Student: The target is a BON domain-containing protein from Micrococcales: MLNETYEIVIRGTLSPAVLGAFPGFDVTEVEDGFTHLVGTVPDQARLHGLLDTVASLNIELVSVNPRSPDATRTDQHQSTRREET

The starting antibody Fv, numbered sequentially along each chain, is: VH: DVQLQESGPSLVKPSQTLSLTCSVTGDSVTNHHNSWIRKFPGNRLEYMGFVRFDGRPRYNPSLKSRISITRDTSKNQYYLDLNSVTTEDTATYYCANNPLKYWGQGTLVTVSA VL: DIVLTQSPATLSVTPGNSVSLSCRASQSVESLLHWYQQKSHESPRLLIKYAEILESGIPSRFSGSGSGTDFTLSINSVETEDFGMYFCQQFYKSPPTFGGGTKLEIK

Co-folded model of the target and the binder:
Amino acid sequence: MLNETYEIVIRGTLSPAVLGAFPGFDVTEVEDGFTHLVGTVPDQARLHGLLDTVASLNIELVSVNPRSPDATRTDQHQSTRREET
Amino acid sequence: DVQLQESGPSLVKPSQTLSLTCSVTGDSVTNHHNSWIRKFPGNRLEYMGFVRFDGRPRYNPSLKSRISITRDTSKNQYYLDLNSVTTEDTATYYCANNPLKYWGQGTLVTVSA
Amino acid sequence: DIVLTQSPATLSVTPGNSVSLSCRASQSVESLLHWYQQKSHESPRLLIKYAEILESGIPSRFSGSGSGTDFTLSINSVETEDFGMYFCQQFYKSPPTFGGGTKLEIK
């Protein structure tokens, strides 16, 4: 599991100091009091280290979602635009 | 080295659809949200919308009735379609990602009869 | 929409002097405010993210401060390559919005 992209959702917002502790992740949406961060991790050890940081800072973790989860149900059908010649 | 490049027509007639392509090299369109931004004459910037890393789009409400942002992961490209354009849509169009760390060079699109 | 008001609209400075650029939000954006530079015929370049975090590769003479509604971009000892447009941008509430910009020009 190398170079996988995750979405991390937390409740609330993060200070600049705390955001600096999430290397490779950036805020991509803020919705109804939830903050969405997206980033890429090289391996599971880095992901676990990040989640340990979330826990040590008492940040309320809502979800952790991989980019294309084989085991995660997805009903979203994206309209696909195909280039015609 | 991540690079983005816009391509498409530089002139579009009113009431037509403006269609642009962003070609991405050095990274996958599935690793980041992929955005479209435009800059009007007079230096006003507008965030048009994005397609998420998982392929779901998000649009600026002011454009929601006219805009579509899609992608093709096999070509590593994403697209802007803006319907029913008027001269007020004349702008320089940029693609950007991560989410606004890397930018294309911009392409001027003029809407004129 | 959250309106970002940048001031001054134009700032003339002699290289070597320091300047500060203001961005004021119509409502709190907490710390989710970013600063960009755009020179003539170039794309925007990210300088500062989250109000105060310097982007990699950006000279240390650039710094940012503020939270809530009032934000400042500071350039210590302006160099000739710093002239151009500066925009602030919030990512706190959809849709993301940009300020009207400040033009930094040679005096």

Tutor: Every structure and outcome here is a computed prediction, and none reflects a measured affinity.

Student: What happens with heavy-chain F50W+F53S, both in CDR-H2?

Tutor: It is a predicted loss. F50 rests against target E29, while W50 finds no lasting contact. F53 covers target E7, V38 and R67, but the small serine keeps only R67, adding a hydrogen bond there. The binder shifts, and heavy-chain R52 trades its salt bridge to target E7 for one to E31. Reduced nonpolar contact may be the cost, though neither replacement can be blamed alone.

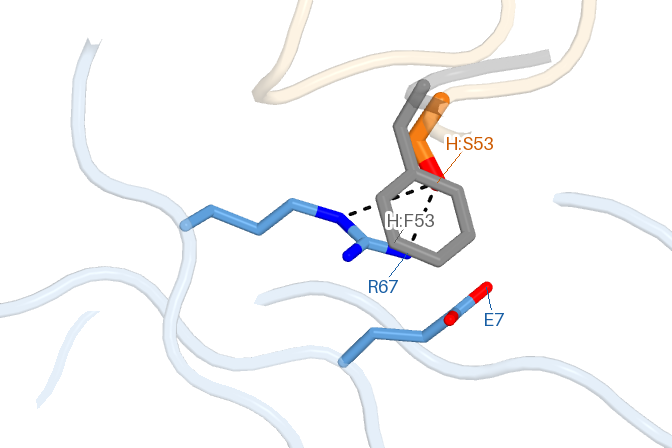
Heavy-chain F53S near target E7 and R67, with the old binder overlaid on the new pose, the old side chain gray, the new one orange and target residues blue. In every panel, a dashed line is a polar contact in that particular model; the discussion ignores those that don't recur across predictions.

Student: How about light-chain F91D, in CDR-L3?

Tutor: The predicted loss is large. F91 lies against target V27 and T28, and with aspartate the binder has no reliable placement. Burying a charge against that largely nonpolar patch is probably costly.

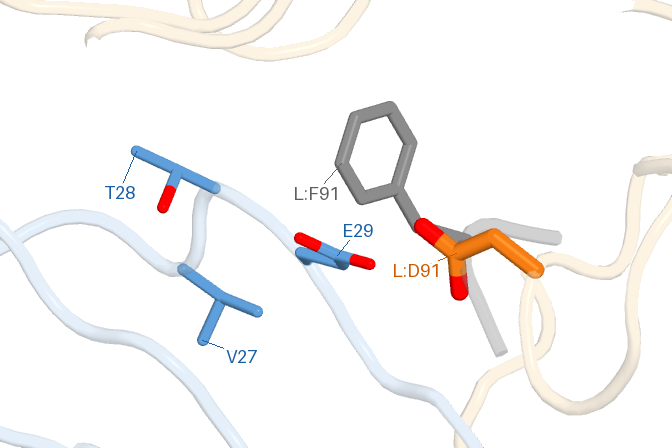
Light-chain F91D with target V27, T28 and E29.

Student: And heavy-chain R52Y, in CDR-H2?

Tutor: That also brings a large predicted loss. Arginine forms salt bridges with target E7 and E29, which a neutral tyrosine cannot do. The variant's pose is too uncertain to describe, but the positive charge seems important.

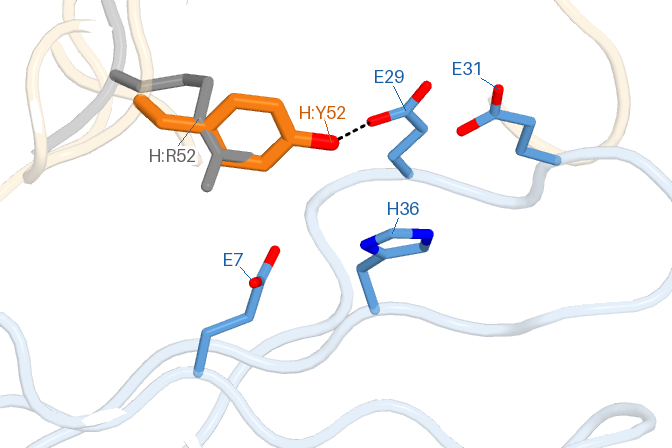
Heavy-chain R52Y with target E7, E29, E31 and H36.

Student: What does heavy-chain T30S do in CDR-H1?

Tutor: The prediction is essentially unchanged. Threonine leans on target R67, whereas serine only grazes T5 and R67 as the binder shifts. The missing methyl group apparently contributes little, and the parent stays.

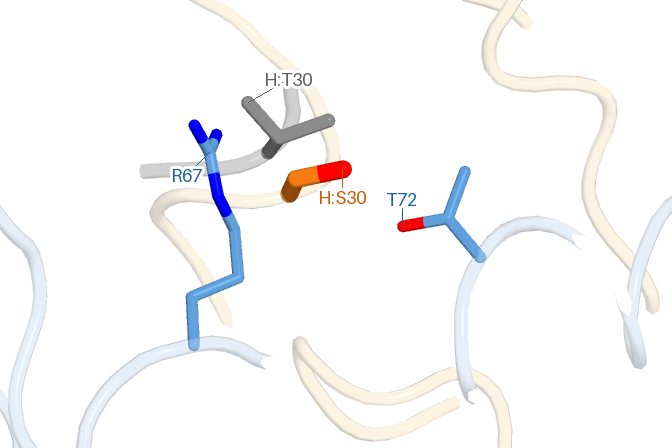
Heavy-chain T30S with target R67 and T72.

Student: What about light-chain I53L, in CDR-L2?

Tutor: This is a predicted gain, and the variant becomes the parent. Both side chains sit against target P16. Leucine branches farther from the backbone and may fit the proline ring better, but the contacts alone don't explain the difference.

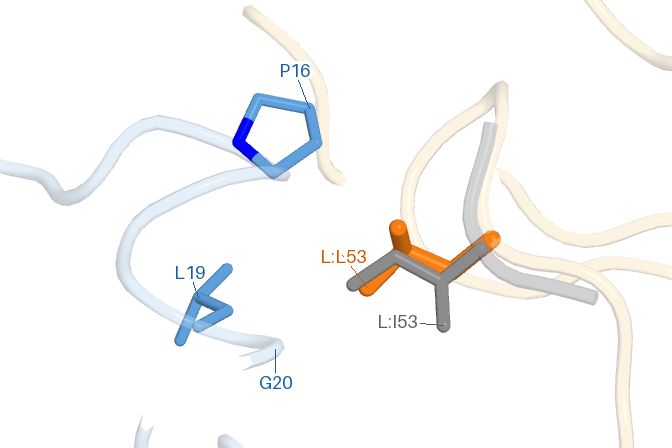
Light-chain I53L with target P16, L19 and G20.

Student: How does heavy-chain F53I fare in CDR-H2?

Tutor: It gives a predicted gain and is carried forward. In the parent, phenylalanine touches target T5, E7, V38 and R67, while isoleucine keeps just V38 and R67. Heavy-chain T30 also loses contact with target R67, and heavy-chain H33 its hydrogen bond to target T28. Those lost contacts don't account for a gain, but a compact nonpolar side chain may sit more comfortably beside V38.

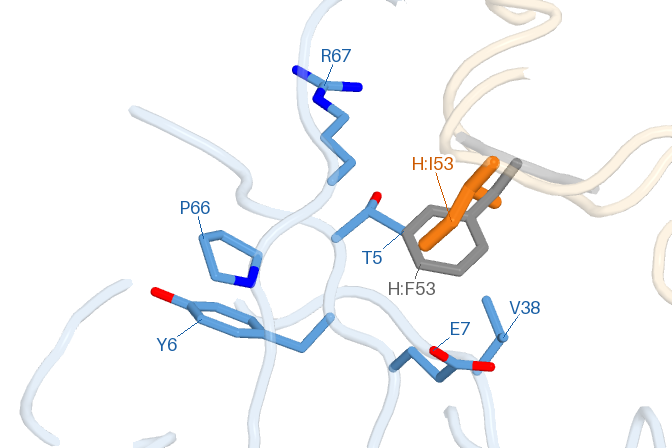
Heavy-chain F53I with target T5, E7, V38 and R67.

Student: Suppose heavy-chain F50Y+light-chain S31T, in CDR-H2 and CDR-L1?

Tutor: The predicted result is level with the parent, so neither is kept. Tyrosine preserves the ring's contact with target E29 and adds a hydrogen bond to it. Threonine meets target P16 just as serine does. The new bond may merely repay the cost of taking those polar groups out of water.

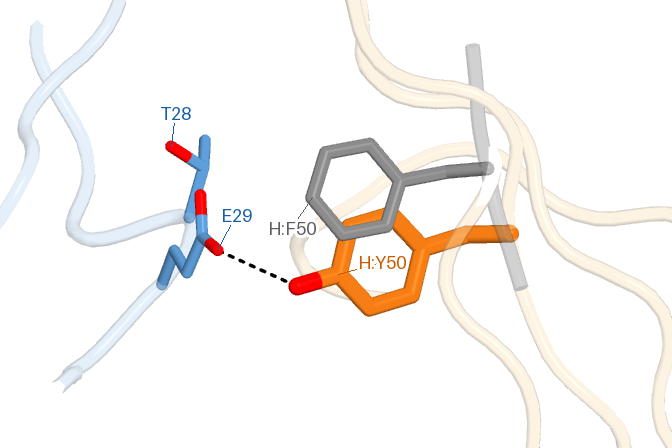
Heavy-chain F50Y with target T28 and E29.

Student: What comes of light-chain S31Y+Y50W, in CDR-L1 and CDR-L2?

Tutor: A predicted loss. Y50 nestles against target P16, L19 and V27, with hydrogen bonds to D26 and the V27 backbone. W50 touches L14, S15, L19 and V27 but makes neither bond, while Y31 adds target S15 to the existing P16 contact. The binder shifts, bringing new heavy-chain contacts with target T28, S68 and D70. These may not offset the missing bonds, though the two replacements' effects can't be separated.

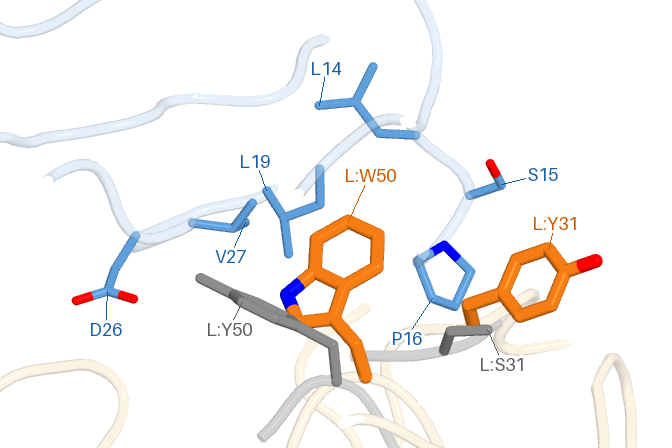
Light-chain S31Y+Y50W with target L14, S15, P16, L19, D26 and V27.

Student: What does heavy-chain R52Y do in the current parent?

Tutor: Again there is a large predicted loss. This time tyrosine visibly touches target E29 and hydrogen-bonds to it, but both of arginine's salt bridges are gone. A neutral hydrogen bond appears to be a poor substitute for charge among these glutamates.

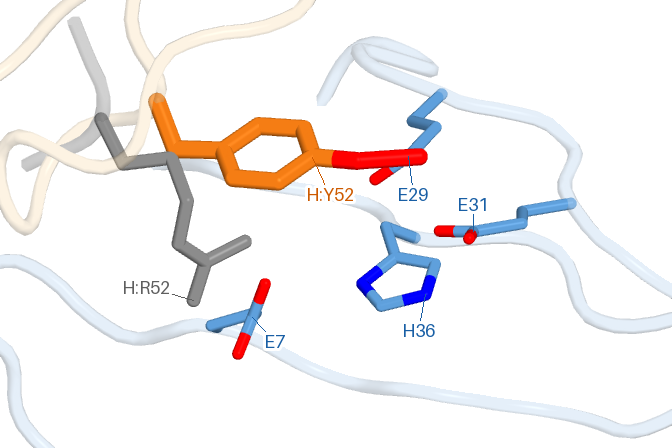
Heavy-chain R52Y with target E7, E29, E31 and H36.

Student: And light-chain Y50N on its own?

Tutor: It comes out as a predicted loss. Asparagine retains only target L19, giving up P16, V27 and both hydrogen bonds. Together with the tryptophan variant, this suggests the site wants a ring against its nonpolar residues and a hydroxyl at just that reach.

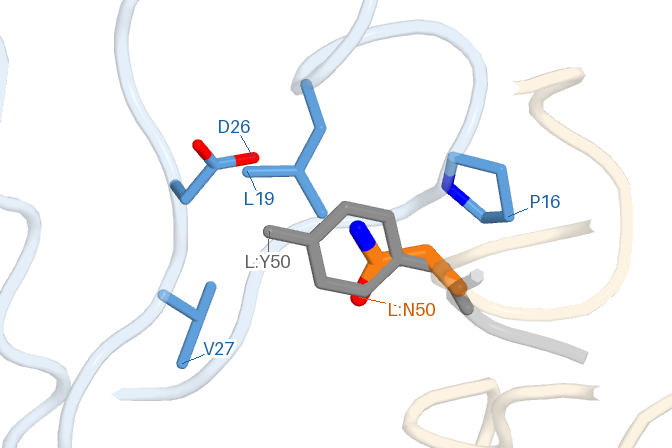
Light-chain Y50N with target P16, L19, D26 and V27.

Student: What about heavy-chain N31G+D54S, in CDR-H1 and CDR-H2?

Tutor: No real change is predicted. Glycine gives up asparagine's hydrogen bonds to target T5 and R67, and position 54 only skims target S68 with either residue. Heavy-chain H33 picks up target V38, while heavy-chain R52 lets go of target E7. Either the lost bonds matter little or the other changes compensate.

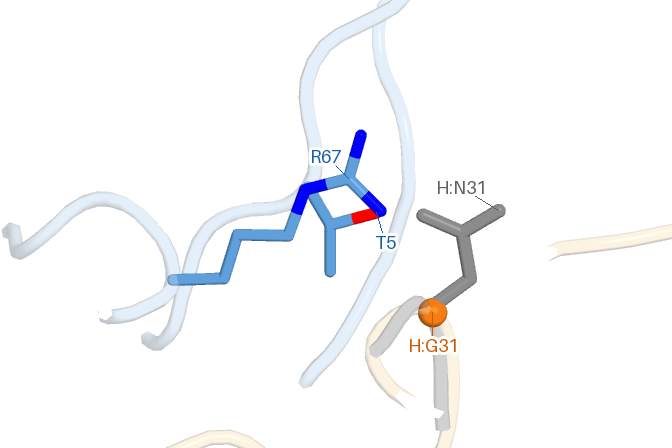
Heavy-chain N31G with target T5 and R67.

Student: How does heavy-chain N31D compare?

Tutor: It too is predicted to match the parent. Aspartate keeps the hydrogen bond to target T5 and turns the one to R67 into a salt bridge. Perhaps water competes too well for that pair to add anything. N31 stays.

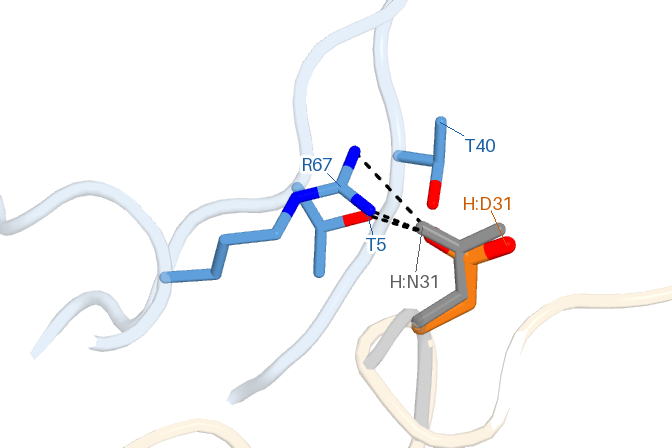
Heavy-chain N31D with target T5, T40 and R67.

Student: What of heavy-chain G55A+light-chain S94Q, in CDR-H2 and CDR-L3?

Tutor: The prediction holds steady, so the parent remains. Neither glycine nor alanine at 55 has a persistent target contact. At 94, serine has none and the longer glutamine just brushes target E29. Both positions seem peripheral.

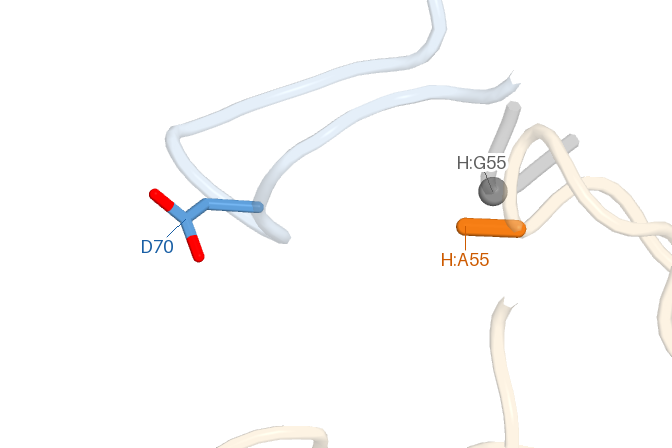
Heavy-chain G55A with target D70.

Student: And heavy-chain R56S+light-chain F91L, in CDR-H2 and CDR-L3?

Tutor: Together they yield a predicted gain and form the new parent. In the previous parent, F91 only grazes target T28 and V30, whereas leucine settles against V27 and T28. Position 56 has no lasting contact before or after, and heavy-chain R52 loses its bridge to target E7. Leucine's closer nonpolar fit is a plausible cause, and agrees with aspartate's poor showing there, but no variant separates it from R56S.

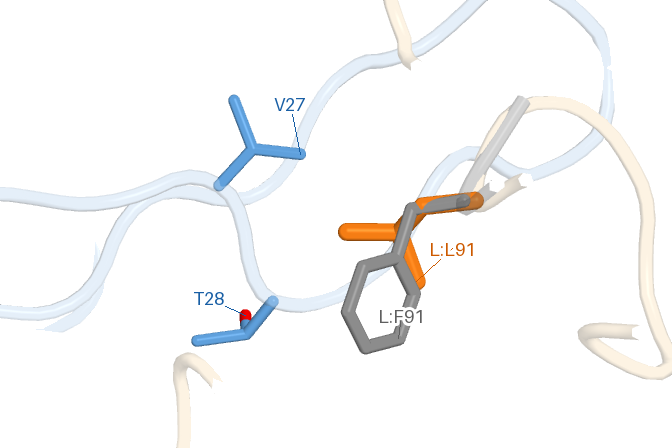
Light-chain F91L with target V27 and T28.

Student: What happens with heavy-chain D54S+P99A, in CDR-H2 and CDR-H3?

Tutor: Neither gain nor loss is predicted, and the parent stands. Serine, like aspartate, makes only glancing contact with target S68. Alanine takes proline's place against target D26, although the binder shifts. The proline ring seems dispensable for that contact.

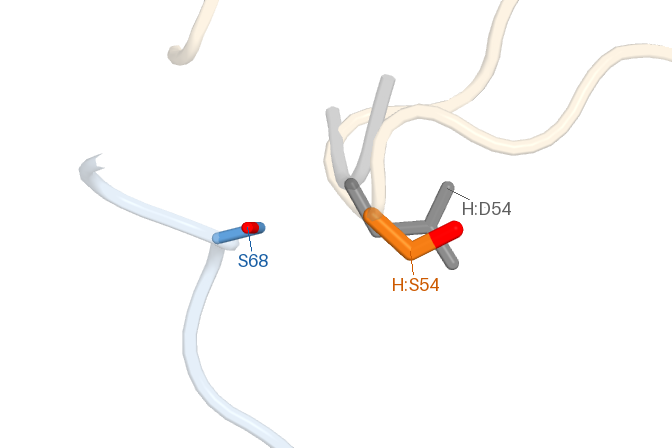
Heavy-chain D54S with target S68.

Student: Which design is best overall?

Tutor: The one carrying heavy-chain F53I+R56S and light-chain I53L+F91L, a large predicted gain over the start, with a confidently modelled interface: VH: DVQLQESGPSLVKPSQTLSLTCSVTGDSVTNHHNSWIRKFPGNRLEYMGFVRIDGSPRYNPSLKSRISITRDTSKNQYYLDLNSVTTEDTATYYCANNPLKYWGQGTLVTVSA VL: DIVLTQSPATLSVTPGNSVSLSCRASQSVESLLHWYQQKSHESPRLLIKYAELLESGIPSRFSGSGSGTDFTLSINSVETEDFGMYFCQQLYKSPPTFGGGTKLEIK

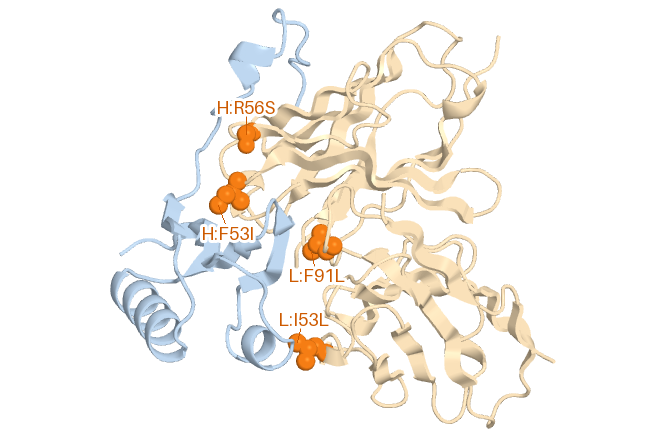
The whole final complex, with the target pale blue, the binder pale orange and side chains that differ from the start as orange spheres.

Student: So what does this target want from a binder?

Tutor: The predictions favor close attention to the target strand running from D26 to E31. Heavy-chain R52 supplies a positive charge beside target E29, supported by heavy-chain R58, which bridges to E29 and E31. The additional bridge from R52 to target E7 appears optional. Light-chain Y50 supplies a ring against target P16, L19 and V27 and hydrogen bonds to D26 and the V27 backbone, while light-chain K49 pairs with D26.

Around these, the predictions favor medium-sized aliphatic side chains: light-chain L53 on target P16, heavy-chain I53 by target V38 and R67 and, with less certain credit, light-chain L91 on target V27 and T28. Heavy-chain 50 accommodates phenylalanine or tyrosine against target E29. Heavy-chain 30, 31, 54, 55 and 99 and light-chain 94 tolerate the replacements tried, without benefit.

They disfavor a negative charge at light-chain 91, tyrosine in place of heavy-chain R52, and replacements that forfeit light-chain Y50's hydrogen bonds. Both variants that introduce tryptophan are also predicted losses, though each carries a second replacement.